Q: What surface of the target does the binder cover?

A: A helical face of an Hpt domain-containing protein from Pacificibacter, where hydrophobic patches lie among charged side chains. The binder is a nanobody. Its structures and binding changes are all computational predictions, not observations.

Q: The target sequence is: MINKKHSQTAIEQKLAQTLERTKQRFIVDLNHKIAEIETIQILIQNETERQNALARLAFITHRFSGIAATLGLQSIGDCAAEIEQQIASFIQTPTQLSILSGRIEKLLDLMEDAIVKAL

The starting nanobody is: QVQLQESGGGLVQAGGSLRLSCAASGNTSSIATMGWYRQAPGKEREFVAGIDGSRTFYADSVKGRFTISRDNAKNTVYLQMNSLKPEDTAVYYCAATLIFSAREYWGQGTQVTVSS

In silico complex, binder last:
Amino acid sequence: MINKKHSQTAIEQKLAQTLERTKQRFIVDLNHKIAEIETIQILIQNETERQNALARLAFITHRFSGIAATLGLQSIGDCAAEIEQQIASFIQTPTQLSILSGRIEKLLDLMEDAIVKAL
Amino acid sequence: QVQLQESGGGLVQAGGSLRLSCAASGNTSSIATMGWYRQAPGKEREFVAGIDGSRTFYADSVKGRFTISRDNAKNTVYLQMNSLKPEDTAVYYCAATLIFSAREYWGQGTQVTVSS
Repeated sequence: MINKKHSQTAIEQKLAQTLERTKQRFIVDLNHKIAEIETIQILIQNETERQNALARLAFITHRFSGIAATLGLQSIGDCAAEIEQQIASFIQTPTQLSILSGRIEKLLDLMEDAIVKAL
Repeated sequence: QVQLQESGGGLVQAGGSLRLSCAASGNTSSIATMGWYRQAPGKEREFVAGIDGSRTFYADSVKGRFTISRDNAKNTVYLQMNSLKPEDTAVYYCAATLIFSAREYWGQGTQVTVSS
């Protein structure tokens, strides 16, 4: 009995509800990542720990850059992509490290803002 | 819900090789990433290697010696560890992240001991 137009509208509503639940779950999960990224921010200041911490950060930000925009979290995704790109270009100078630290701080702020807005 | 089970740990002499496996069960169709972490006595857990699709990520201390790979049909990730050093001695943990999730699910770990 449902015509094609009516069925398509119901499918669209279900998709929107699913995406919203998925977004809320992702935002709740950000709490677990904030502490890890804060630790990385400290570790990159230590020469002996830096490269391992950067590899971990590249793994995290690669995932965020591909996913967050789909969930309506474009700014988180864009910031993550900038961080991943910078790591791929190597971090060799104090200026490059300072720029990275600023980007990490921005990412953390955006993640915290998303959590607060979801409350 | 996903459960992870590591295997393949053990005792090996320095310079030797070992292959770790991590089998995922439960709601495995939603797994996006898998990775390996390790924790040595008295130290914090540290990242070793990760895989997301065809992209792989390695800690600098293991590059060129360790290889991560994934068999999606078996929902299993592997860590081939070559040229092992005593400093690689640790409990190795498998982790997985689901699609659109920022949270990891963890295995219980497998001991790797590298004797000098």

With each chain numbered sequentially, not by an antibody scheme, how do they meet?

A: CDR1 and CDR2 gather around the target's F59 and H62, while the framework covers its N52, A55 and R56. CDR3 reaches from a patch around the target's I67 and L71 to its charged D29 and K33.

Q: The first design swaps E to D at position 104 in CDR3. The glutamate forms salt bridges with the target's K33 and R56, near its like-charged E36. Is predicted binding lower or higher afterward?

A: Higher, so this becomes the running best. Aspartate keeps the K33 bridge and stays near E36, though the target's R56 loses both its bridge and its hydrogen bond to the binder's Y37. The shorter side chain may hold its charge against K33 with less flexibility to give up.

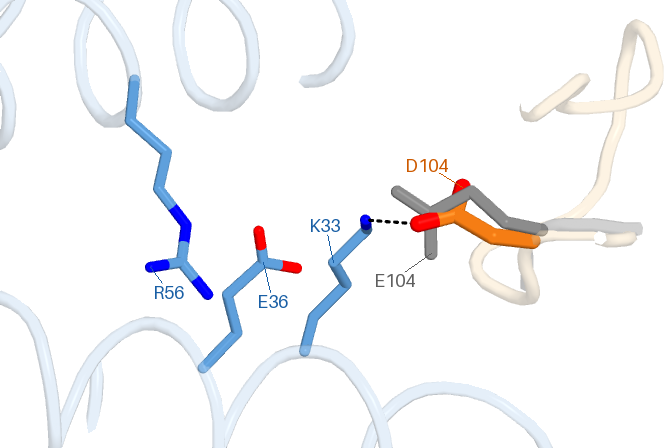
E to D at position 104, with the old side chain gray, the new one orange, and target K33, E36 and R56 blue. These views use one predicted model apiece and draw its polar contacts as dashes; the description keeps to bonds found in a majority of the models.

Q: In CDR2, D52 rests against the target's H62. Is D to S at position 52 predicted to be better, worse or the same as the running best?

A: Far worse. Serine only grazes the target's F59 and H62, although the binder's S101 gains a backbone hydrogen bond to target R63. Serine probably lacks the reach or charge to support the histidine contact.

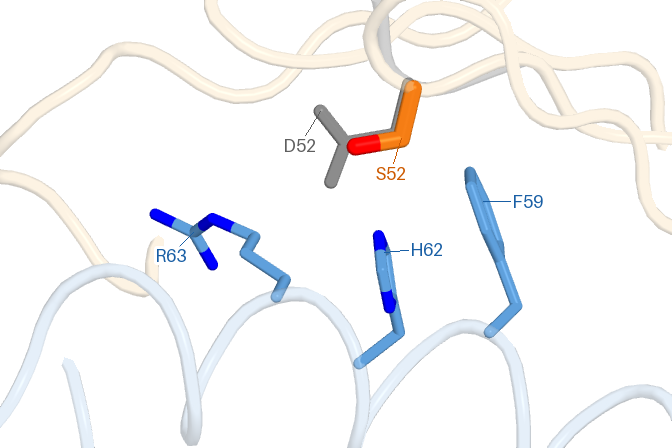
D to S at position 52, with target F59, H62 and R63.

Q: I99 in CDR3 makes a backbone hydrogen bond to the target's R63. Would I to P at position 99 leave the nanobody binding any differently?

A: Yes, more strongly in the prediction, and the swap is kept. Proline just brushes R63. The binder's F100 gains packing against target T70, while its S101 loses a hydrogen bond to target D29. Proline restricts the backbone, which may favor the loop's bound shape.

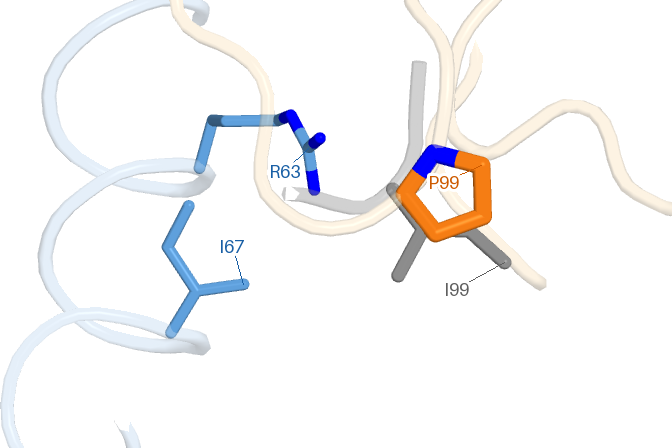
I to P at position 99, with target R63 and I67.

Q: In this running best, the binder's D104 pairs with both K33 and R56 of the target. What is the net effect of D to Q at position 104?

A: A large predicted loss in binding. The design has no reliably modelled placement, so its contacts can't be read. Removing the negative charge is a plausible cause.

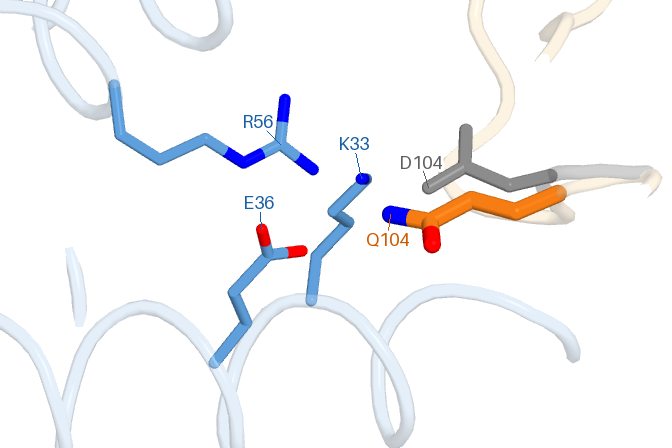
D to Q at position 104, laid onto the earlier design's pose, with target K33, E36 and R56.

Q: S101 in CDR3 lightly touches the target's F26 and D29. Were the binder to carry S to G at position 101, how would it fare?

A: Likely worse than the running best. Glycine retains only a faint contact with F26, and its extra backbone freedom may loosen the loop.

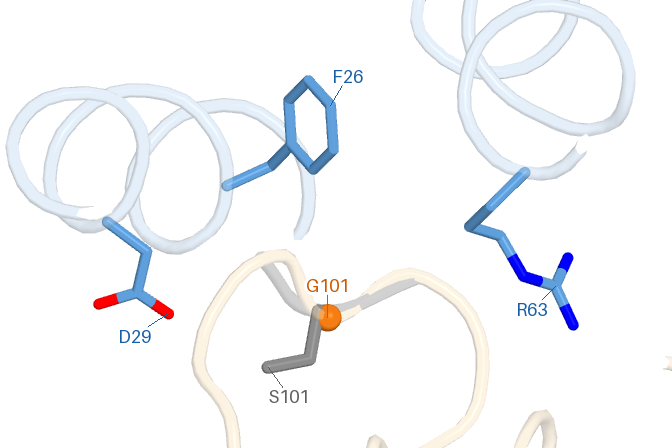
S to G at position 101, with target F26, D29 and R63.

Q: I51 in CDR2 grazes the target's F59. Is predicted binding lower or higher after I to W at position 51?

A: Much lower. Tryptophan still hardly reaches F59, though the binder's D52 gains a hydrogen bond to target H62. The contacts don't explain the loss; the bulky ring might disturb the nanobody's own packing.

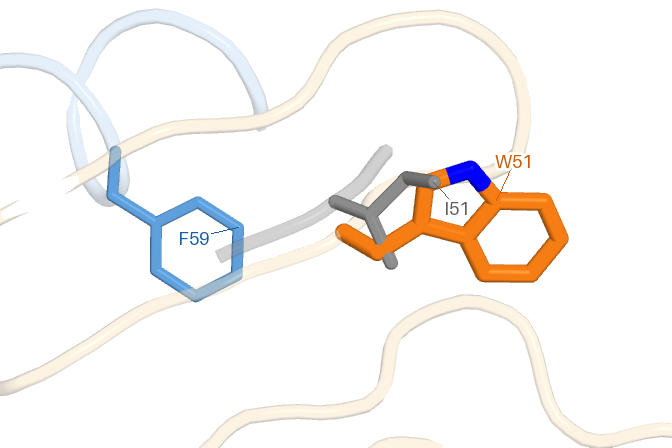
I to W at position 51, with target F59.

Q: T33 in CDR1 sits against the target's F59 and R63. Is T to I at position 33 better, worse or the same?

A: Far worse, by prediction. Isoleucine meets the same two residues, so the contacts offer no clear cause. This spot may need threonine's smaller size or its hydroxyl.

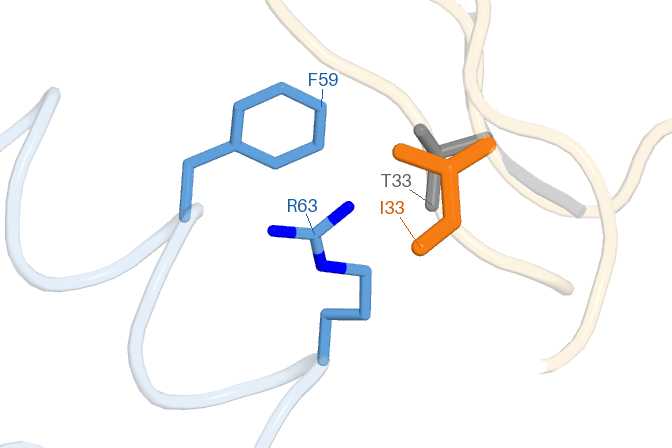
T to I at position 33, with target F59 and R63.

Q: Would T to D at position 33, replacing that same threonine against the target's F59 and R63, change binding?

A: Yes, it is predicted to be much weaker. That is despite aspartate keeping the F59 contact and forming a salt bridge with R63, which the binder's T97 now touches too. Burying a charge beside an aromatic ring may cost more than the bridge returns.

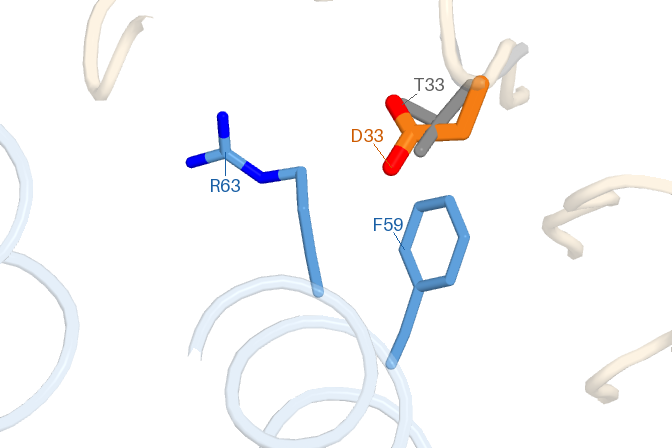
T to D at position 33, with target F59 and R63.

Q: Y58 in CDR2 makes glancing contact with the target's A55. What is the net effect of Y to R at position 58?

A: A net loss in predicted binding. Arginine is just as peripheral to A55, and the binder's S61 gains a hydrogen bond to target N52. Neither accounts for the loss, though tyrosine may help support the nanobody's own structure.

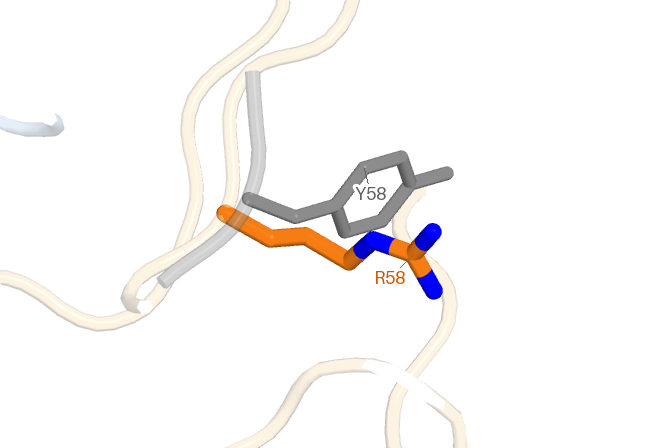
Y to R at position 58, with no target residue close enough to draw.

Q: A102 in CDR3 nestles against the target's F26, D29 and L30. How would a design with A to P at position 102 fare?

A: Likely on par with the running best, so alanine stays. Proline keeps those contacts and adds the target's K33 and F64, while the binder's S101 regains its hydrogen bond to D29. The ring seems to fit, but touching more residues brings no evident advantage.

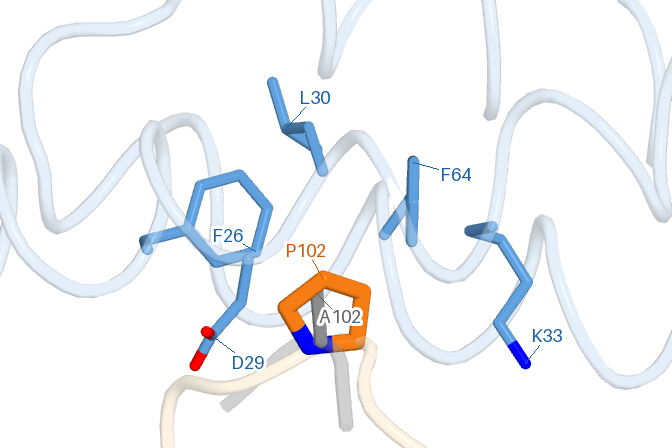
A to P at position 102, with target F26, D29, L30, K33 and F64.

Q: F57 in CDR2 lies against the target's A58, F59 and H62. Is modelled binding lower or higher after F to Y at position 57?

A: Lower. Tyrosine keeps that packing and adds a hydrogen bond to the target's E84. The site may fit phenylalanine too closely to take an extra polar group without cost.

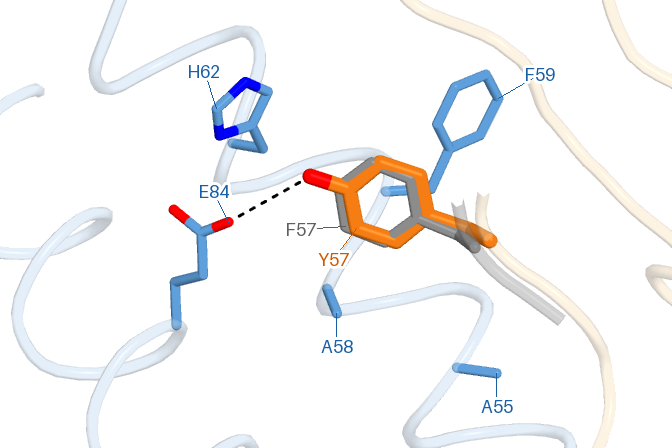
F to Y at position 57, with target A55, A58, F59, H62 and E84.

Q: The binder's D104 bridges to the target's K33 and R56. Is D to T at position 104 better, worse or the same?

A: Far worse in the prediction. Threonine hydrogen-bonds to K33, and the binder's S61 gains a hydrogen bond to target N52, but the salt bridges are gone. A neutral hydroxyl appears to be a poor substitute for the charge.

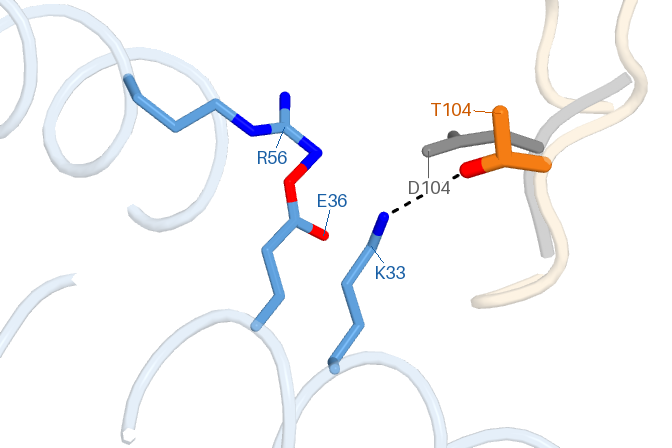
D to T at position 104, with target K33, E36 and R56.

Q: M34 in CDR1 only skims the target's F59. Would M to V at position 34 make any difference?

A: Yes, binding is predicted to be stronger, and this design becomes the running best. Valine also only skims F59, so the contacts leave the gain unexplained. A compact, branched side chain might steady the backbone beside the binder's T33.

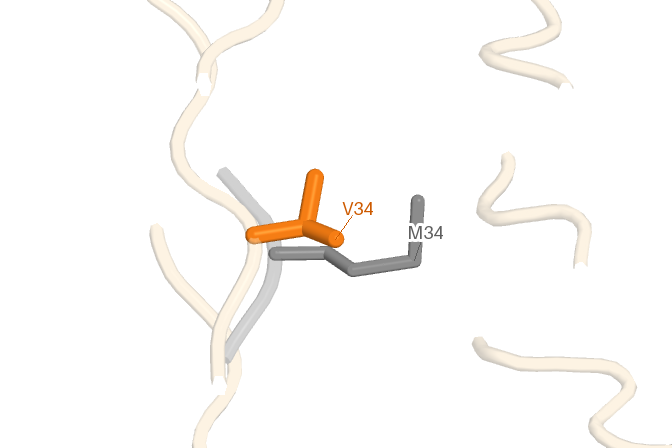
M to V at position 34, with no target residue close enough to draw.

Q: A59 in CDR2 brushes the target's N52 and A55. What is the net effect of A to R at position 59?

A: A net loss in computed binding. Arginine settles against N52, whose backbone hydrogen bond with the binder's F47 gives way to one with its D60. The binder's Y37 also gains a hydrogen bond to target R56. The long side chain may nudge this edge into a poorer fit.

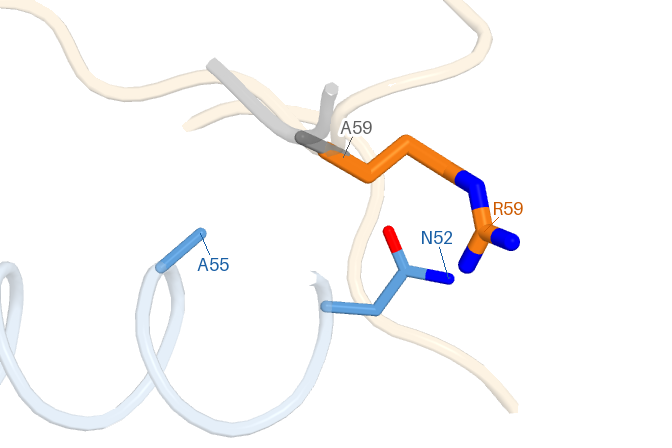
A to R at position 59, with target N52 and A55.

Q: F100 in CDR3 covers the target's T22, I67, T70 and L71. Were the binder to carry F to W at position 100, how would it fare?

A: Likely level with the running best, which keeps phenylalanine. Tryptophan covers the same residues, suggesting that this largely hydrophobic patch accepts a bigger aromatic ring without rewarding it.

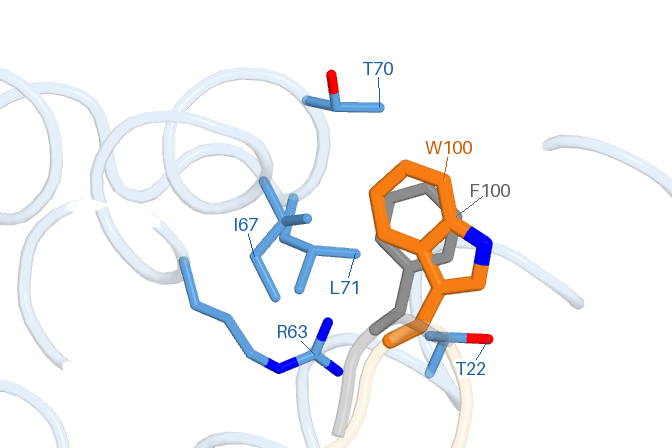
F to W at position 100, with target T22, R63, I67, T70 and L71.

Q: The binder's D104 now bridges only to the target's K33, still near its E36. Is predicted binding lower or higher after D to G at position 104?

A: Much lower. Glycine makes no lasting target contact, and the binder's Y37 comes off target R56. The target's N52 trades its backbone hydrogen bond with the binder's F47 for one with D60 and packs against the binder's A59. Losing the charged anchor probably outweighs any relief from repulsion by E36.

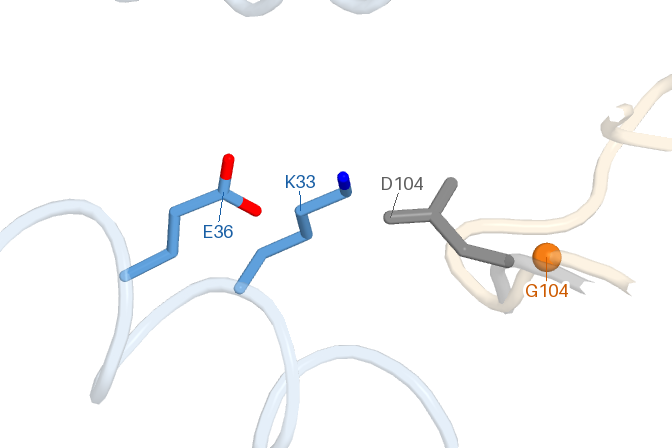
D to G at position 104, with target K33 and E36.

Q: Back to the binder's F57, against the target's A58, F59 and H62. Is F to W at position 57 better, worse or the same?

A: Worse, as modelled. Tryptophan meets the same residues, while the backbone hydrogen bond with target N52 shifts from the binder's F47 to its D60. As with tyrosine, a larger, more polar ring seems to fit less well.

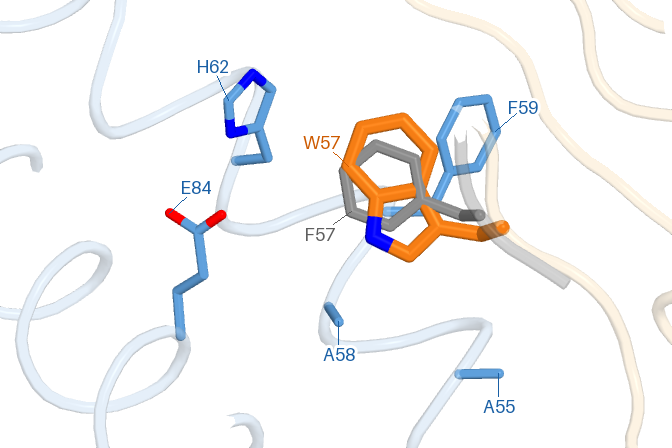
F to W at position 57, with target A55, A58, F59, H62 and E84.

Q: The binder's S101 now lightly touches the target's F26, D29, R63 and I67. Would S to Q at position 101 change binding?

A: Yes, it is expected to be far weaker. No trustworthy bound arrangement emerges, so any reason is tentative. Glutamine may be too long for this stretch of the loop, where serine could offer small size without glycine's looseness.

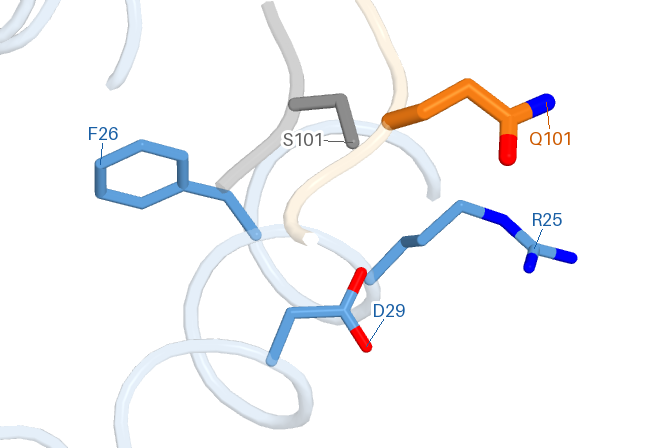
S to Q at position 101, laid onto the earlier design's pose, with target R25, F26 and D29.

Q: The binder's F100 spans the target's T22, I67, T70 and L71. What is the net effect of F to I at position 100?

A: A large loss in predicted binding. Isoleucine holds T22 and L71 but loses I67 and T70. Farther off, the binder's Y37 leaves target R56, and target N52 engages the binder's A59, D60 and S61 in place of F47. Spanning the patch probably takes a broad aromatic ring.

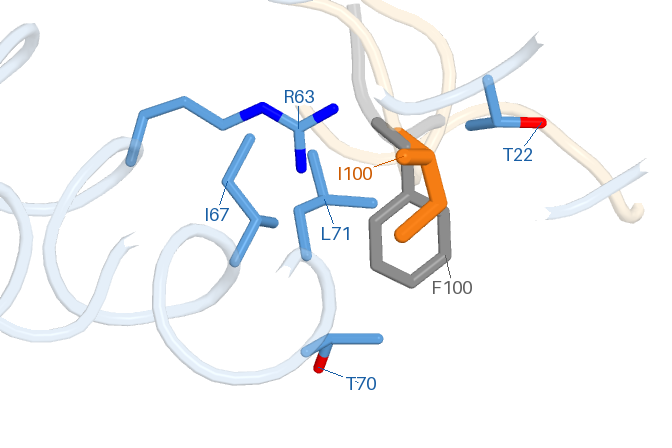
F to I at position 100, with target T22, R63, I67, T70 and L71.

Q: Which design comes out best overall?

A: The one carrying E to D at position 104, I to P at position 99 and M to V at position 34. It is predicted to bind far better than the start, with a confidently modelled interface.

Its sequence is: QVQLQESGGGLVQAGGSLRLSCAASGNTSSIATVGWYRQAPGKEREFVAGIDGSRTFYADSVKGRFTISRDNAKNTVYLQMNSLKPEDTAVYYCAATLPFSARDYWGQGTQVTVSS

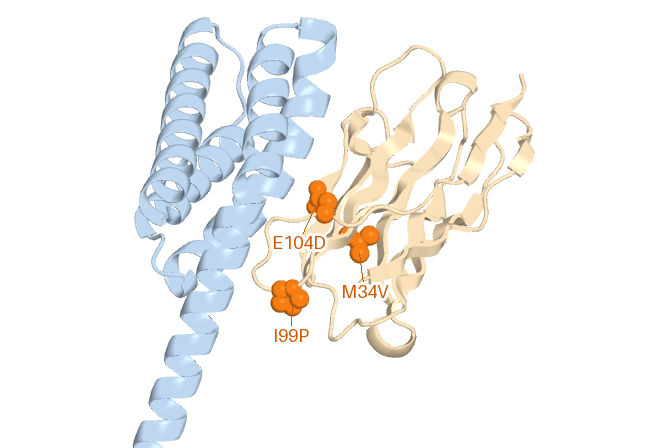
The whole final complex, with the target pale blue, the binder pale orange and the side chains that differ from the start as orange spheres.

Q: What does this target want from a binder?

A: The predictions favor an aromatic ring, F or W, at binder position 100 over the target's T22, I67, T70 and L71, and phenylalanine at 57 against its A58, F59 and H62. They favor a negative charge at 104, preferably aspartate, facing target K33, along with threonine at 33 against target F59 and R63, and aspartate at 52 beside target H62. The binder's Y37, F47, R55, L98 and R103 complete the interface, though no swap tests them.

Around those contacts, they favor proline at binder position 99, valine at 34, serine at 101, and alanine or proline at 102. They argue against neutralizing 104, enlarging 51 or 57, shrinking 52 or 100, putting isoleucine or aspartate at 33, glycine or glutamine at 101, or arginine at 58 or 59. On this surface, preserving side-chain fit appears to matter more than adding a hydrogen bond or salt bridge.